# Tuning a nanobody against a DUF5659 domain

The site on this target poses a problem of mixed chemistry. Its helices and loops set hydrophobic side chains beside acidic and basic ones, with backbone groups available for hydrogen bonding. A binder has to cover the greasy parts without burying polar groups that then lack a partner. The target is a DUF5659 domain-containing protein from a marine sediment metagenome, and the sequence may be just one domain of it.

Target sequence: MYKTSDTALAAFLVTQGFPLDAIDYANPRYEFIFSDGNLDVDKIKEAATNYLIGEARVDPAVYNRVLRKLTKIVRVQGRWEQ

Starting nanobody (VHH): QVQLQESGGGLVMTGGSLRLSCAVSGRTSDNYYIAWFRQAPGKEREFVSGMALSTDNTYSADSVKDRFTISRDKTKNTVYLQMNSLKPEDTAVYYCAAQPIDDLMYYKSVGAYAYWGQGTQVTVSS

Predicted structure:
């Protein structure tokens, strides 16, 4: 299982074909949860590292659509949880 | 637009193997997630295995990950589910489903997928 509160990183992972499993709202800050599938944790960590060190590549139109979607989902949930 | 047709179901003895096929047509890009779901009698449809066509990254449910393998043939636009060491509890109708990656949330959820095949029956006898 891989978790991150970084929405931009989560959108990158979705764009790379690591589909989102769930969003956990139980913590002070929400977390995007990615599958703990039998081979994917090491590949997810590798992809996340490439993103963080500036070596990732992505289709910008697809990435932008995913990023907007995830940002809206967490913004709406945050506003309704007051 | 995207159309899915399953094949390869049938009757097989416990311990046997079966390969399901999902013919995928009508897509214009590799930005799709393809998944297999199954529905046993009296139960809800559940996620079995899936793959992202753009990267060939795969995921399988814990109950099948050591026995089932998802794969694809790019030249035939076909996704396969190889099922080995079959058990009676694997008896179900198996469905192929598809969704664009940029519109996919909670990939194990039936409601995440807009495109479905008609299903193929797998029966595992003792």
């Amino acid at each position: 299982m891989y978790k991150t509160s970084d929405t931009a990183l989560a959108a990158f992972l979705v764009t790379q074909g690591f589909p989102l499993d769930a969003i956990d709202y139980a913590n002070p800050r929400y977390e995007f949860i990615f599958s703990d599938g039998n081979l994917d944790v090491d590949k997810i960590k590798e992809a996340a590292t490439n993103y963080l060190i500036g070596e990732a590549r992505v289709d910008p139109a697809v990435y932008n659509r995913v990023l907007r979607k995830l940002t809206k989902i967490v913004r709406v949930q945050g506003r309704w949880e007051q | 637009q995207v159309q899915l047709q399953e094949s390869g179901g049938g009757l097989v003895m416990t311990g046997g193997s079966l390969r399901l096929s999902c013919a995928v047509s009508g897509r214009t890009s590799d930005n799709y997630y393809i998944a297999w779901f199954r529905q046993a009698p009296g139960k809800e449809r559940e996620f079995v295995s899936g793959m992202a066509l753009s990267t060939d990254n795969t995921y399988s449910a814990d109950s099948v990950k050591d026995r089932f393998t998802i794969s694809r043939d790019k030249t035939k636009n076909t996704v396969y589910l190889q099922m080995n060491s079959l058990k009676p509890e694997d008896t179900a109708v198996y469905y192929c489903a598809a969704q664009p990656i940029d519109d996919l949330m909670y990939y194990k959820s039936v409601g995440a997928y807009a495109y479905w095949g008609q299903g193929t029956q797998v029966t595992v006898s003792s």

Residues are numbered sequentially along each chain, not by an antibody convention. All structures and outcomes here come from computation, not experiment. Each candidate is built from the best design so far, the parent sequence, and compared with it. Mutations are always in the binder.

## Y59F

The predicted effect of Y59F on binding, judged against the parent sequence, is neutral. In CDR2, binder Y59 rests on P19 in a target loop, and phenylalanine keeps that contact. Aromatic rings sit well against proline, and the hydroxyl appears dispensable here. The starting design remains the parent.

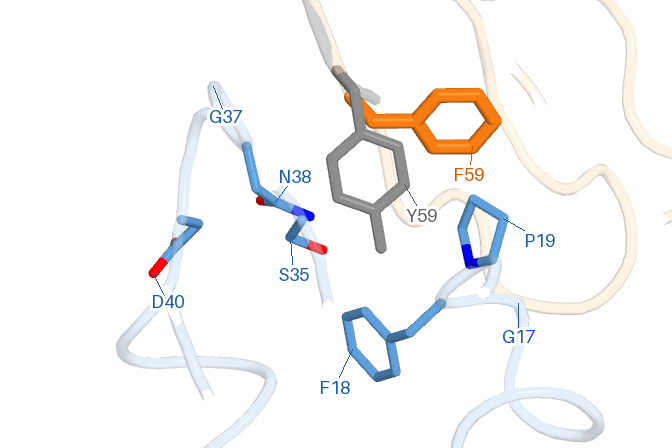
Y59F near target G17, F18, P19 and N38, with the old side chain gray, the new one orange and target residues blue. The close-ups each come from a single predicted structure, whose polar contacts are dashed; the text follows the consensus of the predictions, so the two can differ.

## Y59T

Y59T is expected to leave affinity about where it is. The short threonine only brushes target P19 and D36, where tyrosine lay against the proline. Even the ring therefore seems to add little in this pose, and the parent is retained.

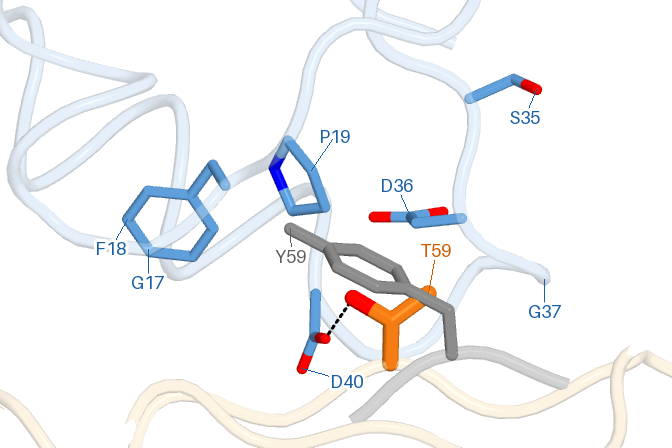
Y59T beside target F18, P19 and D36.

## Y106G

In this binder, Y106G does not appreciably alter predicted binding. Removing this CDR3 side chain gives up its contact with target A22, and binder D102 stops packing against target R65. In exchange, binder I101 reaches target G17, binder L104 reaches target V14, and binder Y107 hydrogen-bonds to target N38. The gains and losses plausibly cancel, and the mutation is not adopted.

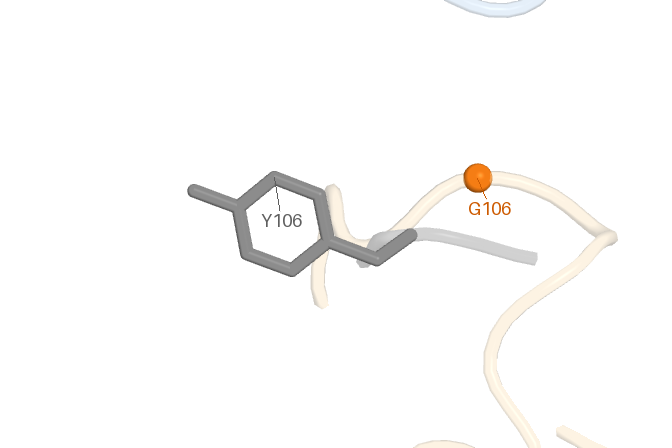
Y106G, with the old binder laid onto the new pose and no target residue close enough to draw.

## Y107I

Y107I is likely neutral for binding relative to the parent sequence. Binder Y107, in CDR3, covers target P19, L20 and D21 and shares a backbone hydrogen bond with L20. Isoleucine keeps only P19, and binder A52 leaves target G17. Binder Y106 takes over contact with target L20, which may compensate. Tyrosine stays.

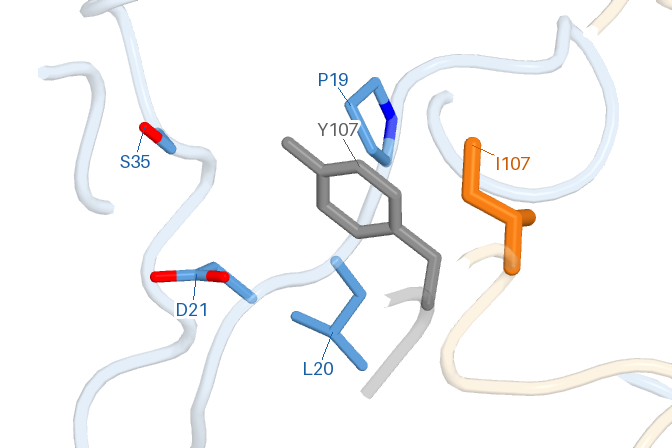
Y107I with target P19, L20 and D21.

## D102S

Computationally, the candidate carrying D102S binds comparably to the parent sequence. In CDR3, binder D102 forms a salt bridge with R65 on a target helix, whereas serine only skims that helix. Binder T55 also loses its hydrogen bond to the target Q16 backbone. Surface salt bridges often yield little because water competes for both charges, which may apply here. The parent is unchanged.

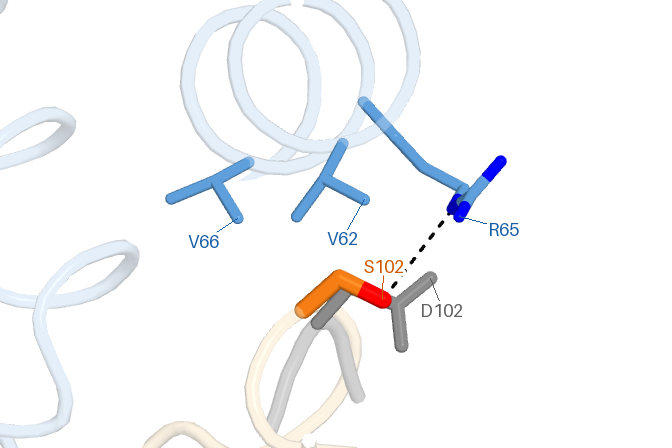
D102S facing target V62, R65 and V66.

## Y59G

The computed effect of Y59G on binding is again neutral. Glycine abandons target P19 and makes only a glancing contact with target N38. With phenylalanine, threonine and glycine all tolerated, binder position 59 seems to bear little load in the starting design. Its tyrosine is kept.

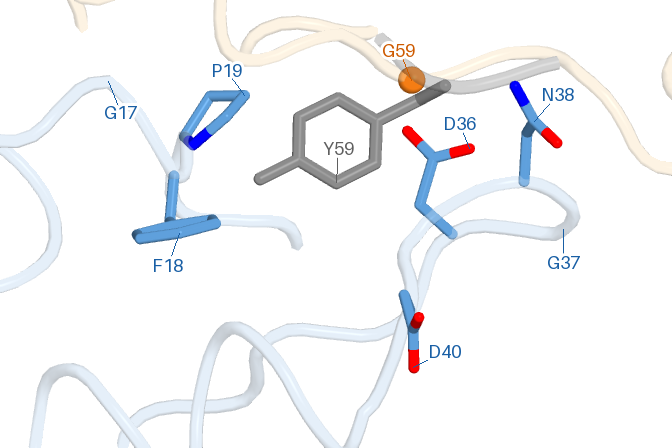
Y59G near target P19, D36 and N38.

## A52Y

A52Y is predicted to weaken affinity for the target. Binder A52, in CDR2, sits against target G17, and with tyrosine the complex can no longer be modelled reliably. An alanine touching a glycine implies that the backbones are close, probably too close for a ring. The candidate is dropped.

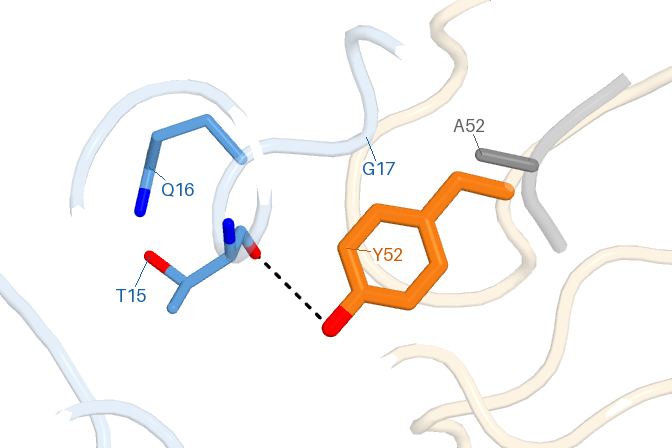
A52Y next to target T15, Q16 and G17.

## M105Q

In this binder, M105Q leaves modelled binding essentially unaltered. The CDR3 methionine lies against L70 and I73 on a target helix, while the more polar glutamine holds no lasting contact. Methionine suits that hydrophobic pair chemically, yet the contact appears to be worth little. The parent stands.

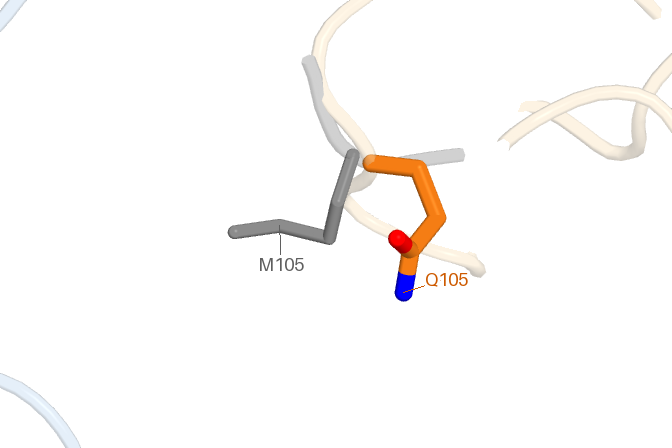
M105Q, with the old binder laid onto the new pose and no target residue within drawing range.

## I101P

I101P is likely to be strongly detrimental to binding. Binder I101, in CDR3, presses against V14 and T15 on a target helix, and the proline candidate has no trustworthy pose. Proline has less hydrophobic reach, lacks a backbone NH and restricts the loop's shape, so lost packing, distortion or both could be responsible. Isoleucine is retained.

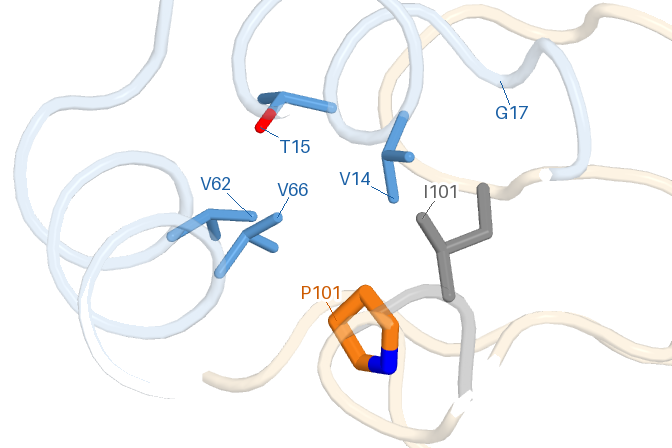
I101P among target V14, T15, V62 and V66.

## N31Y

Computationally, the candidate carrying N31Y binds far more favorably than the parent sequence. In CDR1, binder N31 only grazes target V62. Tyrosine spreads across target T15, V58, D59 and V62 and hydrogen-bonds to the backbone of D59. Elsewhere, binder L104 gains contact with target W80.

The fit makes chemical sense: a broad ring can cover valine and threonine methyl groups, while a hydroxyl can satisfy nearby backbone. This candidate becomes the parent sequence.

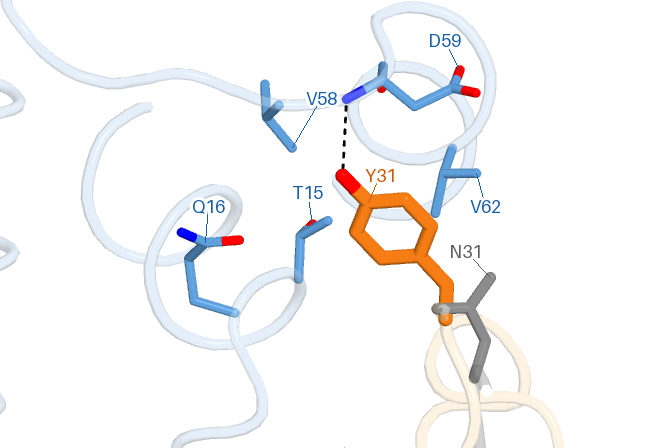
N31Y with target T15, V58, D59 and V62.

## Y31E + T55E + Y106L

The predicted effect of Y31E + T55E + Y106L on binding is a large reduction, and no dependable pose emerges. In the parent, binder Y31 fills its patch, binder T55 contacts target Q16 and bonds to its backbone, and binder Y106 now leans on target Q82. A glutamate near the valines and acidic D59 of the target looks unfavorable, but three simultaneous changes prevent assigning blame. None is kept.

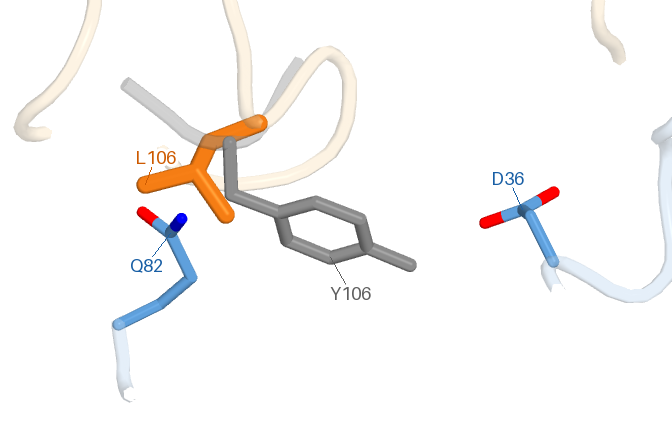
Y106L near target D36 and Q82, with the variant laid onto the earlier design's pose.

## S54Y

S54Y is expected to weaken affinity for the target. Binder S54, in CDR2, has only faint contact with target T15 and Q16. Tyrosine covers both, along with target G17, and hydrogen-bonds to the backbone of target V14 and G17.

However, the pose moves. Binder Y31 loses target T15, V58 and its bond to the D59 backbone. New contacts, including a salt bridge from binder D103 to target K69, apparently do not repay that loss. The parent is retained.

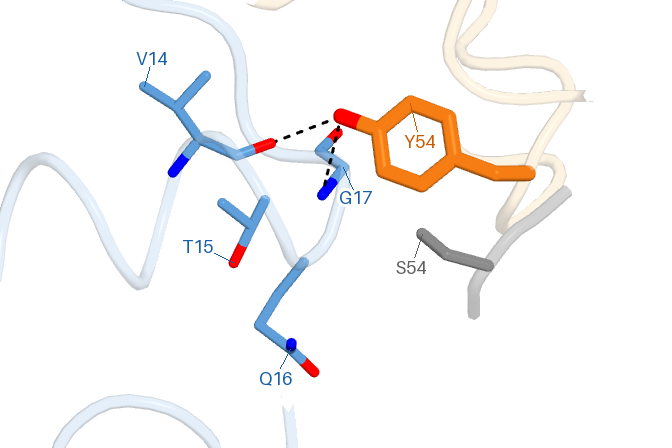
S54Y against target V14, T15, Q16 and G17.

## Y31L + N57K + Y106D

In this binder, Y31L + N57K + Y106D sharply reduces predicted binding and leaves the pose unresolved. Leucine cannot supply a side-chain hydrogen bond as binder Y31 can. Lysine replaces binder N57, a CDR2 residue loosely adjoining target Q16, F18 and K43, and so may bring like charges together. Aspartate replaces the binder ring that meets target Q82. Any of these could matter, and all are discarded.

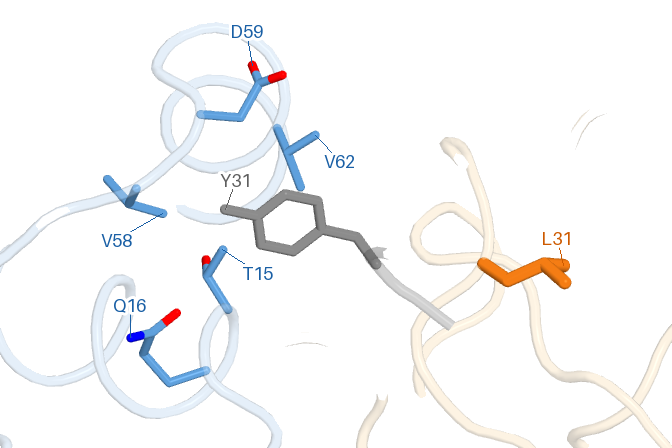
Y31L near target T15, V58, D59 and V62, with the variant laid onto the earlier design's pose.

## Y31N + Y33E + D103V

Y31N + Y33E + D103V is likely very detrimental to binding. Asparagine at binder position 31 still hydrogen-bonds to target D59 and touches V62, but no longer covers target T15 or V58. Binder Y33, in CDR1, lies on target G17 and bonds to its backbone, whereas glutamate finds no consistent partner. Binder position 103, in CDR3, stays at the fringe of target K69, and binder L104 loses target L70.

Undoing N31Y probably explains some of the decline, though the shares cannot be separated. The parent is unchanged.

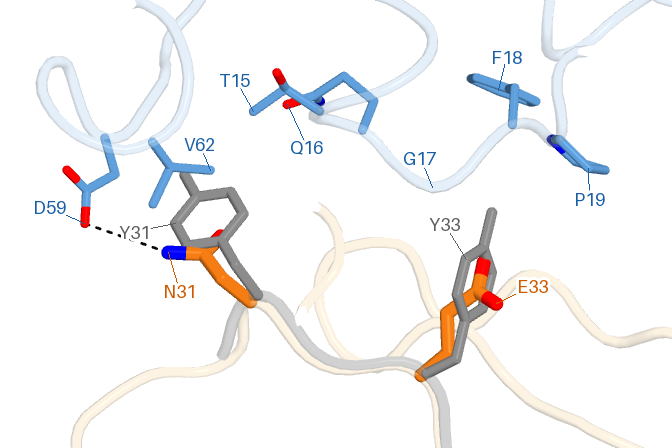
Y31N and Y33E with target T15, G17, D59 and V62.

## K108N

Computationally, the candidate carrying K108N binds far less favorably than the parent sequence. Binder K108, in CDR3, only just reaches target D36, and asparagine only just reaches target D21, so local contacts do not explain the size of the effect. The pose shifts: despite some new contacts, binder Y31 loses target V58 and binder Y33 loses its hold on target G17. The positive charge may help orient the binder toward this acidic region. Lysine stays.

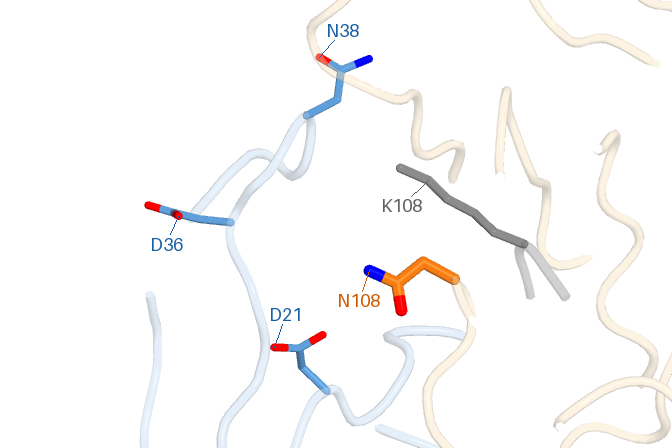
K108N near target D21, D36 and N38.

## S54Y + N57L + D103N

The predicted effect of S54Y + N57L + D103N on binding is an improvement. Binder Y54, replacing the loosely placed serine, now lies against target Q16 and hydrogen-bonds to the backbone of target R57. Binder L57 sets a hydrophobic side chain against target G17 and F18, where asparagine was only loosely engaged. Binder N103, like the aspartate before it, is marginal to target K69. Binder I101 loses target T15, and binder L104 loses target W80.

S54Y alone is unfavorable, so its companions may let the ring settle differently, but no single mutation can be credited. All three enter the parent sequence.

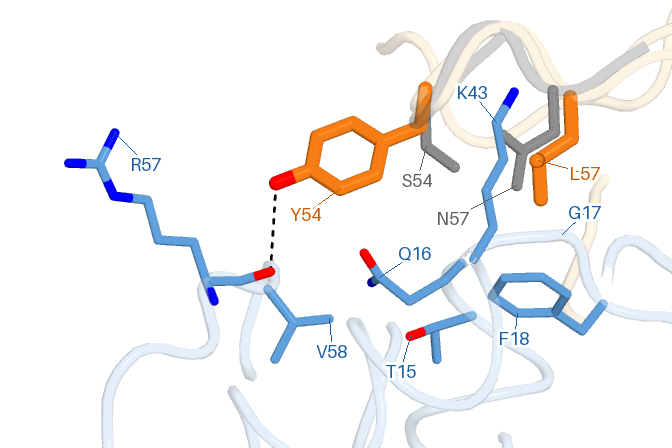
N57L and S54Y with target Q16, G17, F18 and R57.

## D102E

D102E is expected to leave affinity much as it is. Both acids form a salt bridge with target R65, and both use their backbone to hydrogen-bond to target K69. The longer glutamate adds packing against R65, and binder I101, L104 and Y106 gain contacts with target T15, W80 and Q82 respectively. These additions bring no clear benefit, so aspartate remains.

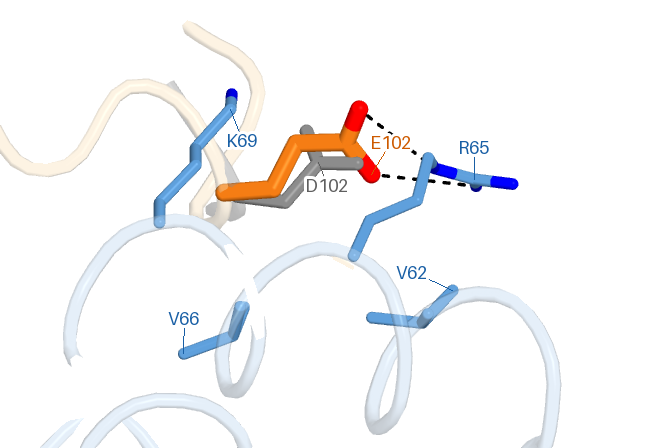
D102E facing target V62, R65, V66 and K69.

## Y106G

In this binder, Y106G boosts predicted binding. Tyrosine here is scarcely in contact with target D36, and glycine scarcely with target P19. The gains lie elsewhere: binder L104 settles against target V14, and binder K108 forms a salt bridge with target D36. Removing an underused ring may let CDR3 seat more closely. The same mutation is neutral in the starting design, so its value depends on context. It is carried forward.

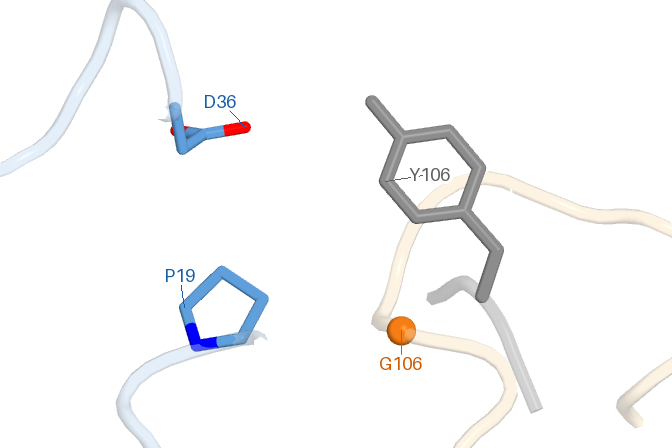
Y106G beside target P19 and D36.

## The resulting design

The best design overall carries N31Y + S54Y + N57L + D103N + Y106G. It is predicted to bind far better than the starting nanobody, and its interface is modelled with confidence.

Final sequence: QVQLQESGGGLVMTGGSLRLSCAVSGRTSDYYYIAWFRQAPGKEREFVSGMALYTDLTYSADSVKDRFTISRDKTKNTVYLQMNSLKPEDTAVYYCAAQPIDNLMGYKSVGAYAYWGQGTQVTVSS

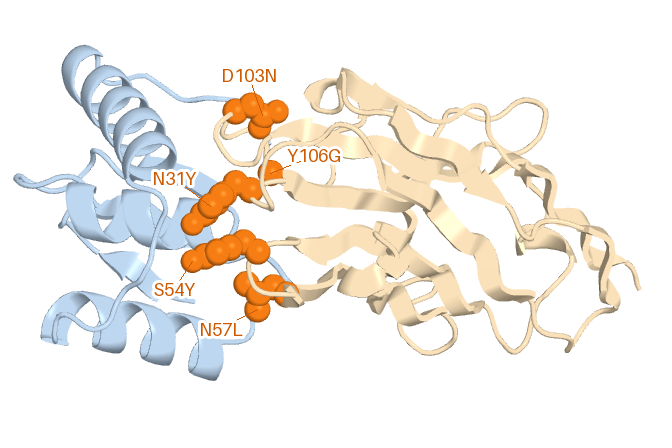
The whole final complex, with the target pale blue, the binder pale orange and side chains that differ from the start as orange spheres.

## What this target wants from a binder

The predictions most clearly favor tyrosine at binder position 31, covering target T15, V58 and V62 while bonding to the D59 backbone. Along target V14 to P19, they favor snug packing combined with hydrogen bonds to the backbone. Binder Y33, T55 and Y59 supply such bonds, and hydrophobic L57, I101 and L104 supply packing. Binder Y54 is favored only as part of the set with L57 and N103.

In CDR3, the models favor lysine at binder position 108, opposite target D36, and, in the final context, glycine at 106. Binder Y107 adds hydrogen bonds to target D36 and N38, and either acid at binder position 102 pairs with target R65. Binder positions 59, 102, 105 and 107 tolerate substitution in the starting design, though that may not hold in the final one.

The predictions argue against a bulky ring at binder position 52, proline at 101, asparagine at 108, and changes that pull Y31 off its patch, even when they create attractive contacts elsewhere.